The target is the ribosomal silencing factor RsfS from the Terrabacteria group.

Target sequence: MFTRNVYNLNMSKSTILENYARMVTDIASENLGEEIVLLDTGEISLFSEFSILITGQTDRHLESLSQKIMREMKKSGNKIHHKEGSGKTGWILLDYFGLSVHILLDEKRNNYDLESLWSSAKEIVRIH

Starting minibinder: MLKDEIREIFPEADPEEMIDIFVALEAAYHDARKRDEEEGGLSREELIEIALEYAERQLRRYGPQYADIDRELLRRALEAIFRRQQ

A model of the two together, with the target as the first chain:
């Protein structure tokens, strides 16, 4: 008797999370986020199967982006697990259990150079 | 979950410091794994020491508040990381 293929279930869950990640990139783009990148970090990152980088222009813009993302994700059934940082610190990290969303001022993004850290990751989306 | 375990190791870190810690640990793990790929045969203990030195160096670059970071808390976090990475 063949009940269920665990491999297919894992691919389905990963596909669902990627769809959420793509939704986040769309929200960020629609709300004037810049240099939006979605990376498949599942083979190289300790924490996240997918990682998103978004540049915001001001402390307030970082907060606005984070609030819009959290609202739309919740409407779609994906409640945030944890949030670190703030607009005042110049870096907000949203944790969605395997999806990490980094919203940063340009200064922070350049100084930490996360794309170099994950340079071997597959780039799924890039929006200027 | 690994991030939650790390948060528990650093209960005095504020949310901004937690971001720096996550990034430093990830960079340190990646550096140690790259070294192992190039040299081969590094023990778990050797990888942890390599990563520990790297993480301390990265955090000190991120800000002066990390000059006194507790090395043993970083080691505990790295031990948790390498334990989960079989």
């Amino acid at each position: 008797m063949f009940t269920r293929n665990v491999y297919n279930l894992n691919m389905s869950k990963s596909t669902i999370l990627e769809n959420y990640a793509r939704m986040v990139t769309d929200i960020a783009s629609e709300n004037l986020g810049e240099e939006i990148v979605l990376l498949d970090t599942g083979e190289i990152s300790l924490f996240s199967e997918f990682s998103i980088l978004i540049t915001g222009q001001t402390d307030r813009h970082l907060e606005s982006l984070s609030q819009k993302i959290m609202r739309e994700m919740k409407k779609s059934g994906n409640k945030i697990h944890h949030k670190e940082g703030s607009g005042k610190t110049g870096w907000i990290l949203l944790d969605y259990f395997g999806l990490s969303v980094h919203i940063l001022l340009d200064e922070k993004r350049n100084n930490y150079d996360l794309e170099s850290l994950w340079s071997s990751a597959k780039e799924i989306v890039r929006i200027h | 979950m690994l991030k939650d375990e790390i948060r528990e190791i650093f209960p005095e870190a504020d949310p901004e410091e937690m971001i720096d810690i996550f990034v430093a640990l990830e960079a340190a793990y990646h550096d140690a794994r790259k070294r192992d790929e190039e040299e081969g045969g590094l023990s778990r203990e050797e990888l942890i020491e390599i990563a520990l030195e790297y993480a301390e160096r990265q955090l000190r670059r991120y800000g002066p508040q990390y000059a006194d970071i507790d090395r043993e808390l970083l080691r505990r976090a790295l031990e948790a990381i390498f334990r989960r990475q079989q």

All structures and binding changes described here come from computational predictions for each variant, not from measurements.

What happens when the starting binder receives M1R+Q85T?

Result: Predicted binding is essentially unchanged, and the starting design remains the incumbent. R1 keeps methionine's contact with target F97 and adds a salt bridge to target D95, while the shorter T85 nearly loses touch with target L46. The gain and loss may cancel.

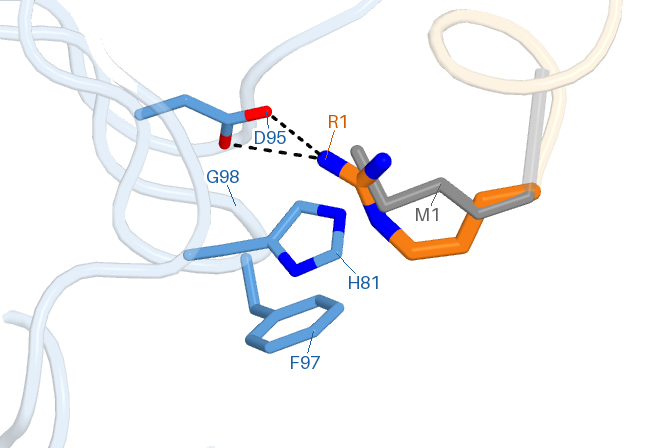
M1R near target H81, D95 and F97, with the old side chain gray, the new one orange and target residues blue. These views use one predicted model apiece and draw its polar contacts as dashes; the text counts only contacts that most of the models share.

How does I6F+Q85M compare with the starting design?

Result: It is predicted to bind much worse. Binder positions 6 and 85 still meet target F47 and L46, respectively, and binder F22 gains a contact with target L93. These contacts do not explain the loss.

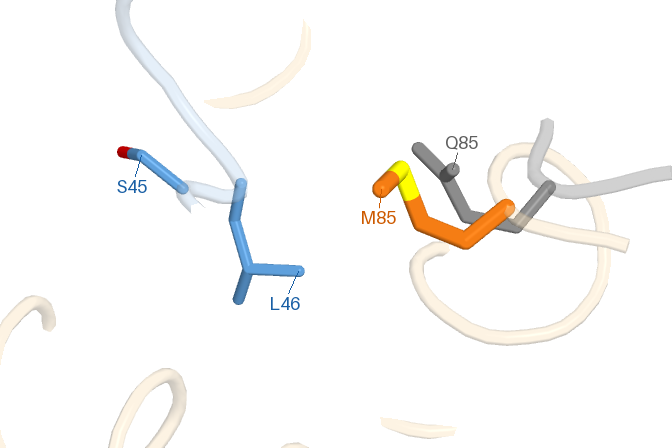
Q85M beside target S45 and L46.

What does E16L+I19V+L25K do in the binder's second helix?

Result: The calculation strongly disfavors it and finds no reliable binding pose. In the incumbent, E16 touches target T89, I19 nestles against target E84, W91 and L93, and L25 grazes target L46. Trimming I19 or placing a charge near that leucine could disrupt hydrophobic packing.

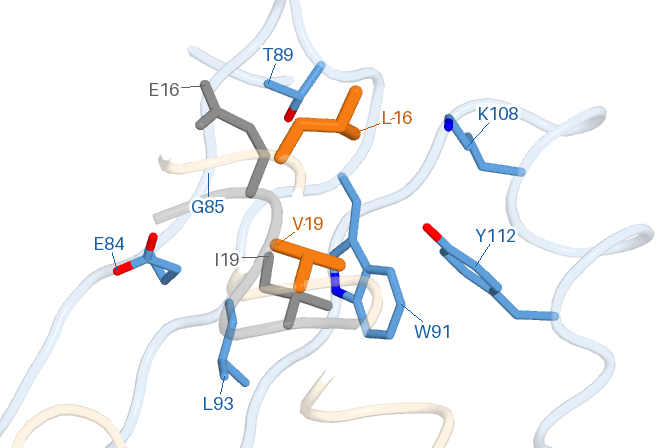
I19V and E16L with target E84, T89, W91 and L93.

How does the binder fare with K3R+R7P+Y62E?

Result: This combination is predicted to weaken binding sharply, and its placement is uncertain. It removes the arginine that forms salt bridges with target E84 and D95, and the ring that rests against target Y112. Proline may also distort the first helix, so little can be inferred about the milder K3R.

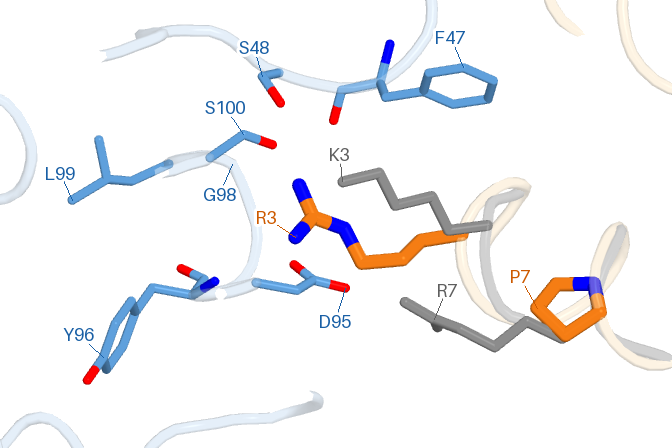
K3R and R7P overlaid on the incumbent's pose, near target F47, D95 and S100.

What is the effect of P15K+I19F+E26Y?

Result: Predicted binding is greatly impaired, with no dependable pose. The original P15 and I19 both touch target E84. Binder E26 hydrogen-bonds to target S45, W118 and the backbone of L46, an arrangement that a bulky tyrosine probably cannot reproduce.

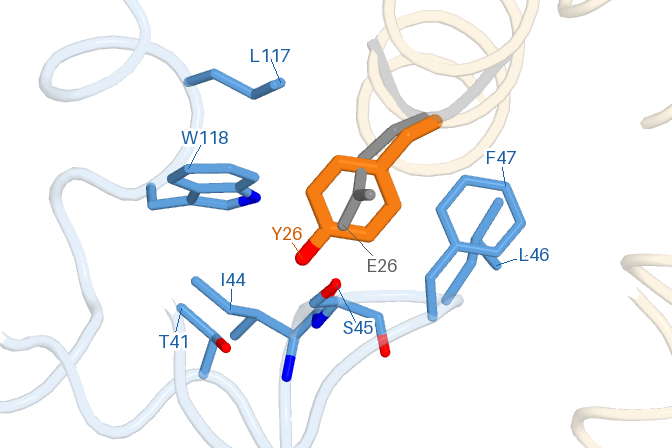
E26Y superimposed on the incumbent's pose, among target S45, L46, F47 and W118.

What if E26Y has different partners, in L2V+E26Y+R61K?

Result: This variant is also predicted to bind much worse and cannot be placed reliably. In the incumbent, L2 contacts target F47, while R61 only brushes target N111. The recurrence casts suspicion on E26Y, although neither variant isolates it.

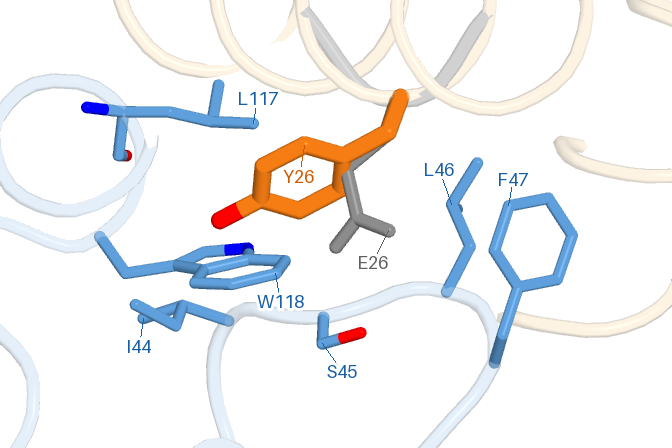
E26Y in the incumbent's pose, with target I44, S45, L117 and W118.

How does the aromatic pair E16Y+V23W perform?

Result: It is predicted to impair binding. Binder position 16 still touches target T89. W23 gives up valine's contact with target W91, keeps L114 and reaches Y112, L117 and W118, hydrogen-bonding to the Y112 backbone. Meanwhile, binder E26 loses its hydrogen bond to target W118, suggesting that the large ring gains contacts at a neighbor's expense.

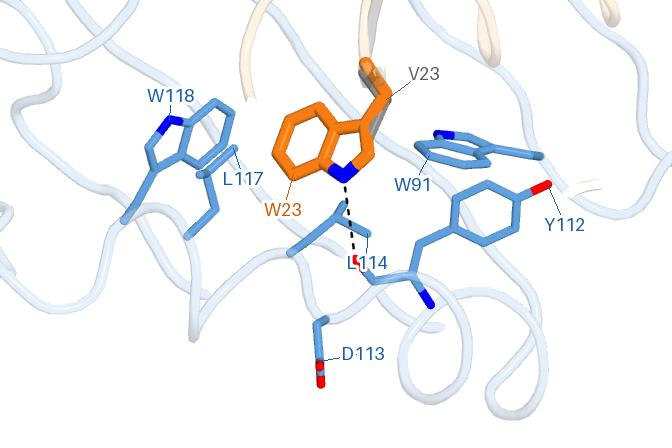
V23W among target W91, Y112, L114, L117 and W118.

What follows from R7K+E16K+L25I?

Result: The variant is heavily disfavored by the calculation, leaving its pose unresolved. Lysine retains the charge of binder R7 but lacks the broad guanidinium group that may help it span target E84 and D95. Reversing the charge beside target T89 could also contribute.

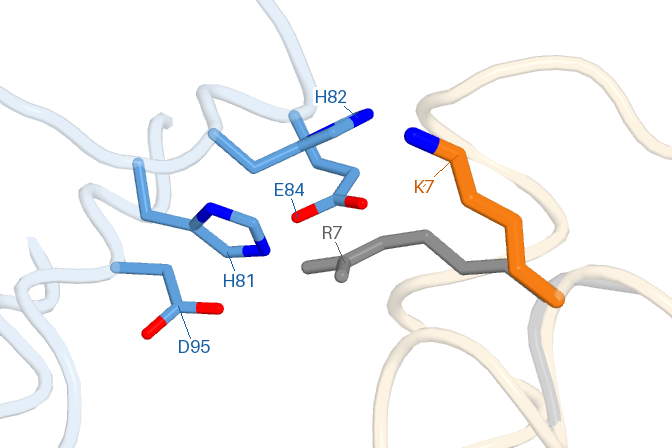
R7K overlaid on the incumbent's pose, beside target H81, H82, E84 and D95.

Where does K3R+M18R+A67E leave the binder?

Result: It is predicted to bind better and becomes the incumbent. R3 keeps lysine's contact with target F47 and hydrogen bond to S100, and adds a salt bridge to D95. R18 forms a salt bridge with target E84, which methionine scarcely reached. Binder F22 also gains target L93, while E67 makes no lasting contact. Pairing arginines with the target's acidic residues is a plausible source of the gain.

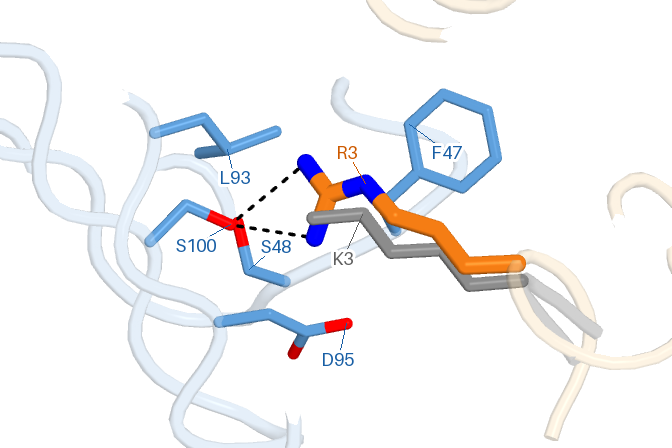
K3R with target F47, L93, D95 and S100.

How does this incumbent respond to D4S+I6A+R7E?

Result: Binding is predicted to weaken greatly, and no trustworthy pose emerges. The incumbent's D4 hydrogen-bonds to target H81, and its I6 leans on target F47. Both side chains shrink, while E7 would put a negative charge beside target E84 and D95, probably turning attraction into repulsion.

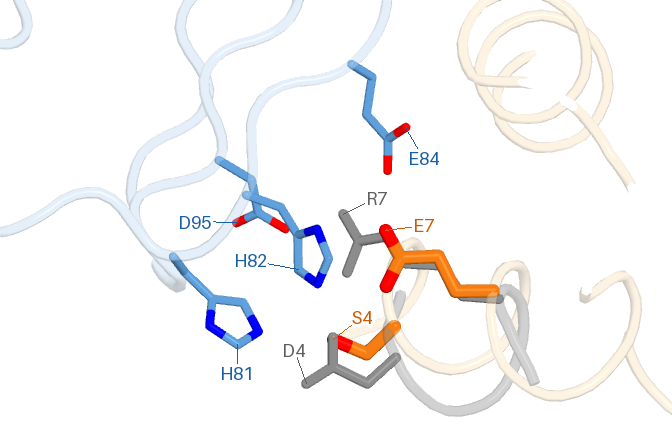
R7E and D4S superimposed on the incumbent's pose, near target H81, H82, E84 and D95.

What comes of D14E+A27I+E53D?

Result: These mutations are predicted to improve binding, and all are carried forward. I27 settles against target L117, which alanine hardly touched. Binder positions 14 and 53 have no stable target contact before or after, and R18 loses its packing against target E84 but keeps the salt bridge. The added hydrophobic contact is the likeliest explanation, though it is not tested alone.

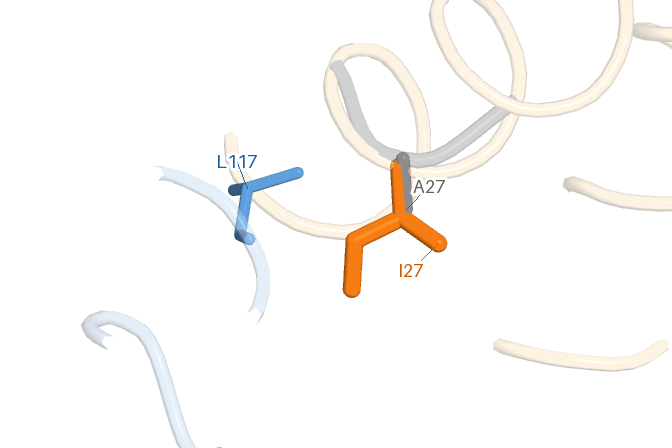
A27I beside target L117.

What does adding M1S+E8R do?

Result: The calculation favors this variant, making it the incumbent. S1 touches target F97 as methionine did, and binder position 8 still has no steady partner. Binder R3 now rests against target D95 without its salt bridge. The contacts offer no clear reason for the gain.

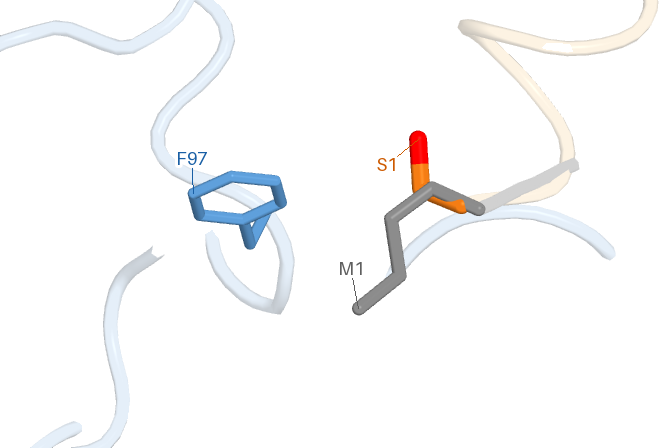
M1S beside target F97.

How does R7K+D20L+E26R affect the complex?

Result: It is predicted to bind far worse, in a shifted pose. K7 loses arginine's salt bridges, and L20 contacts target W91 and Y112 without aspartate's hydrogen bond to Y112. R26 trades glutamate's hydrogen bonds for salt bridges to target E49 and D95, while binder S1 and L2 lose their hydrophobic partners. The new charge pairs apparently cannot replace the original network.

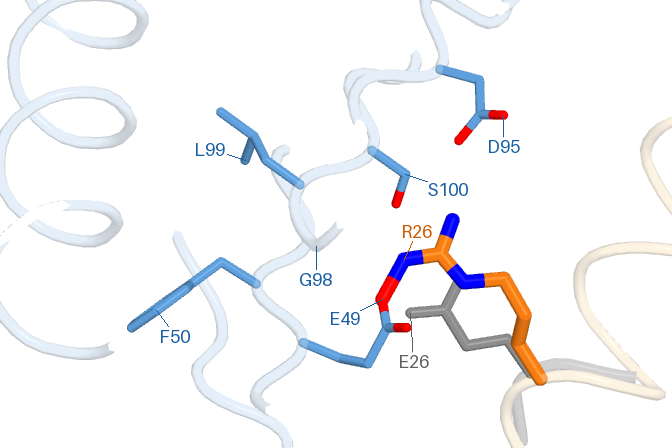
E26R near target E49, F50 and D95, with the incumbent laid onto the variant's pose.

What happens with L2N+I19V+F22E?

Result: Predicted binding drops steeply. N2 hydrogen-bonds to the backbone of target L46 but no longer packs against that residue. V19 retains only target W91, and E22 retains only target F47, so both let go of L93. Binder V23 also loses target L114. Poorer coverage of this hydrophobic surface, with a carboxylate placed against it, probably matters.

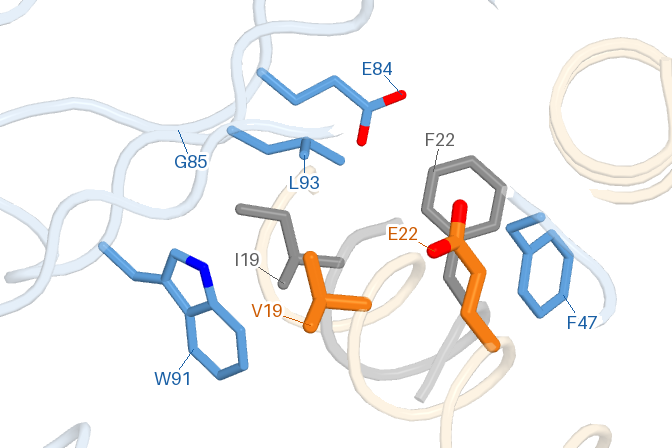
I19V and F22E with target F47, E84, W91 and L93.

How do the shorter side chains of R3T+E16D+I19V fare?

Result: They are strongly disfavored by the calculation. D16 and V19 keep their predecessors' partners. T3 still touches target F47 and hydrogen-bonds to D95, but loses L93 and the bond to S100. Binder S1, L2 and P15 also shed contacts, which suggests that a long side chain at position 3 helps seat the binder.

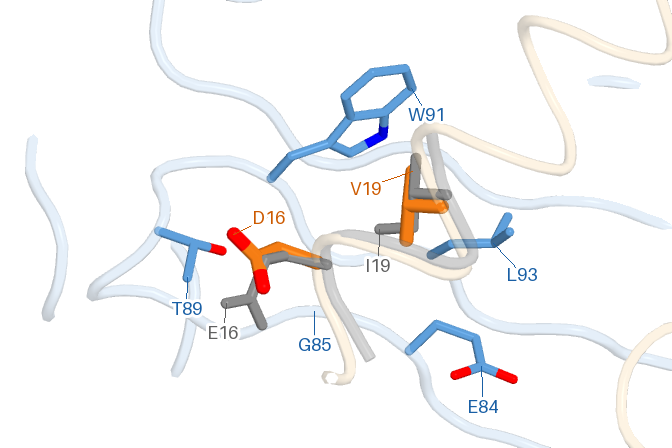
I19V and E16D near target E84, T89, W91 and L93.

What is the outcome of S1P+R3Y+R18E?

Result: The set is predicted to impair binding severely, with no credible pose. Tyrosine may fit poorly where binder R3 reaches target S100, and E18 turns the salt-bridge partner of target E84 into a like charge. The role of the proline is unclear.

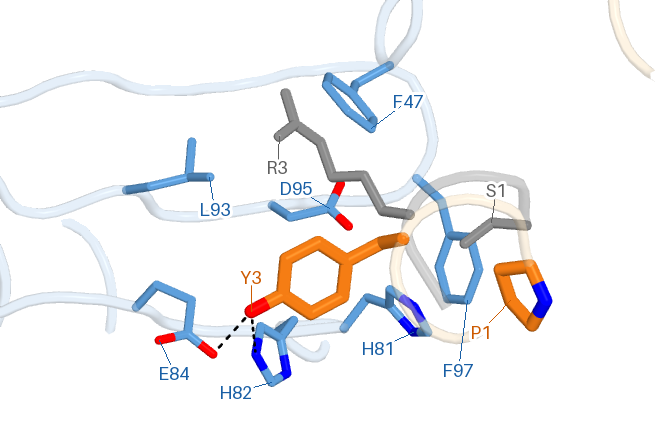
R3Y and S1P with target F47, L93, D95 and F97.

How does D4Y+P15Y+H30V compare with the incumbent?

Result: It is predicted to bind much worse, and its position on the target is uncertain. The incumbent's D4 hydrogen-bonds to target H81, and its H30 to the backbone of target I44. Losing those bonds, or crowding target E84 with a tyrosine in place of compact P15, could be responsible.

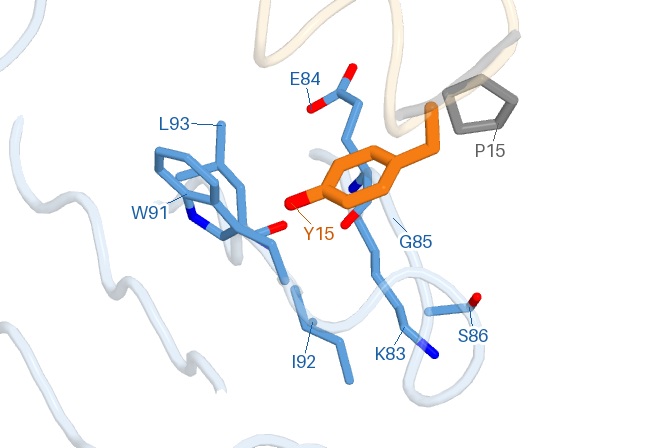
P15Y overlaid on the incumbent's pose, near target E84, G85 and W91.

What does R7E+E16K+E26G do to binding?

Result: It is predicted to weaken binding greatly, without a well-defined pose. E7 would face the acidic target residues E84 and D95, and G26 has no side chain to bond with target S45 and W118. Either could be costly, as could the charge reversal near target T89.

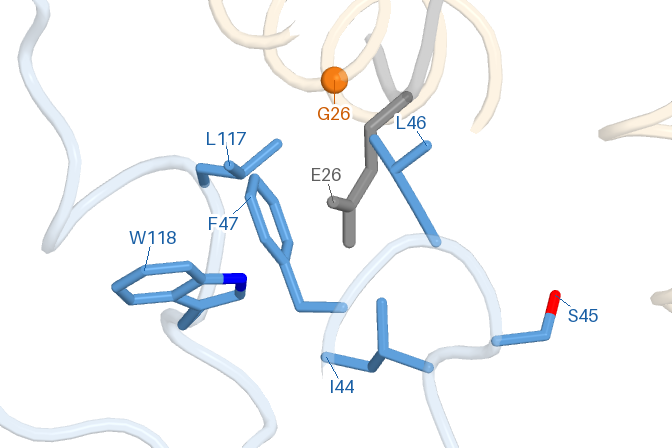
E26G among target S45, L46, F47 and W118.

The best design overall carries M1S+K3R+E8R+D14E+M18R+A27I+E53D+A67E. It has a confidently modelled interface and is predicted to bind far better than the starting design.

Final sequence: SLRDEIRRIFPEAEPEERIDIFVALEIAYHDARKRDEEEGGLSREELIEIALDYAERQLRRYGPQYEDIDRELLRRALEAIFRRQQ

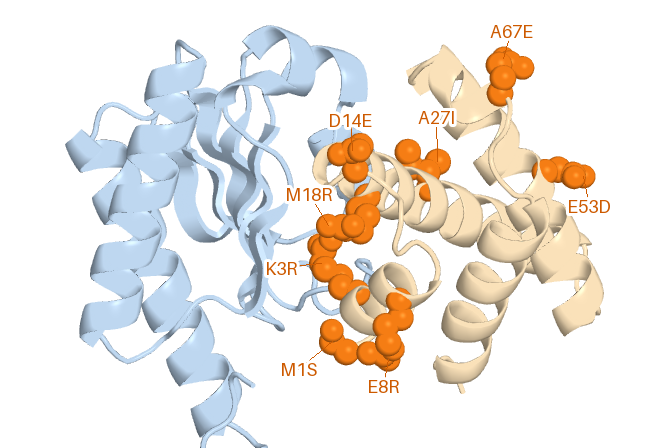
The final complex, with the target pale blue, the binder pale orange and side chains that differ from the start as orange spheres.

The predictions favor a binder that meets the target's acidic E84 and D95 with arginines. Binder R7 forms salt bridges with both, R18 pairs with E84, and R3 lies against D95 while hydrogen-bonding to target S100. They also favor keeping glutamate at binder position 26 for its hydrogen bonds to target S45, W118 and the L46 backbone. Binder D4, D20 and H30 supply further hydrogen bonds to target H81, Y112 and the I44 backbone, respectively.

Around these polar anchors, the favored designs cover the target's hydrophobic surface. Binder L2, I6 and F22 gather around target F47, I19 and V23 cover target W91, L93 and L114, and I27 reaches target L117.

Because mutations always come in groups, each single-position preference is an inference. The calculations argue against acidic residues at binder positions 7 and 18, any of the tested replacements of R7, E16 or E26, and smaller or charged side chains in the hydrophobic patch. Variants with larger aromatic residues at positions 6, 19 or 23 are disfavored too, sometimes despite added contacts, so medium-sized aliphatic side chains are the best-supported choice there.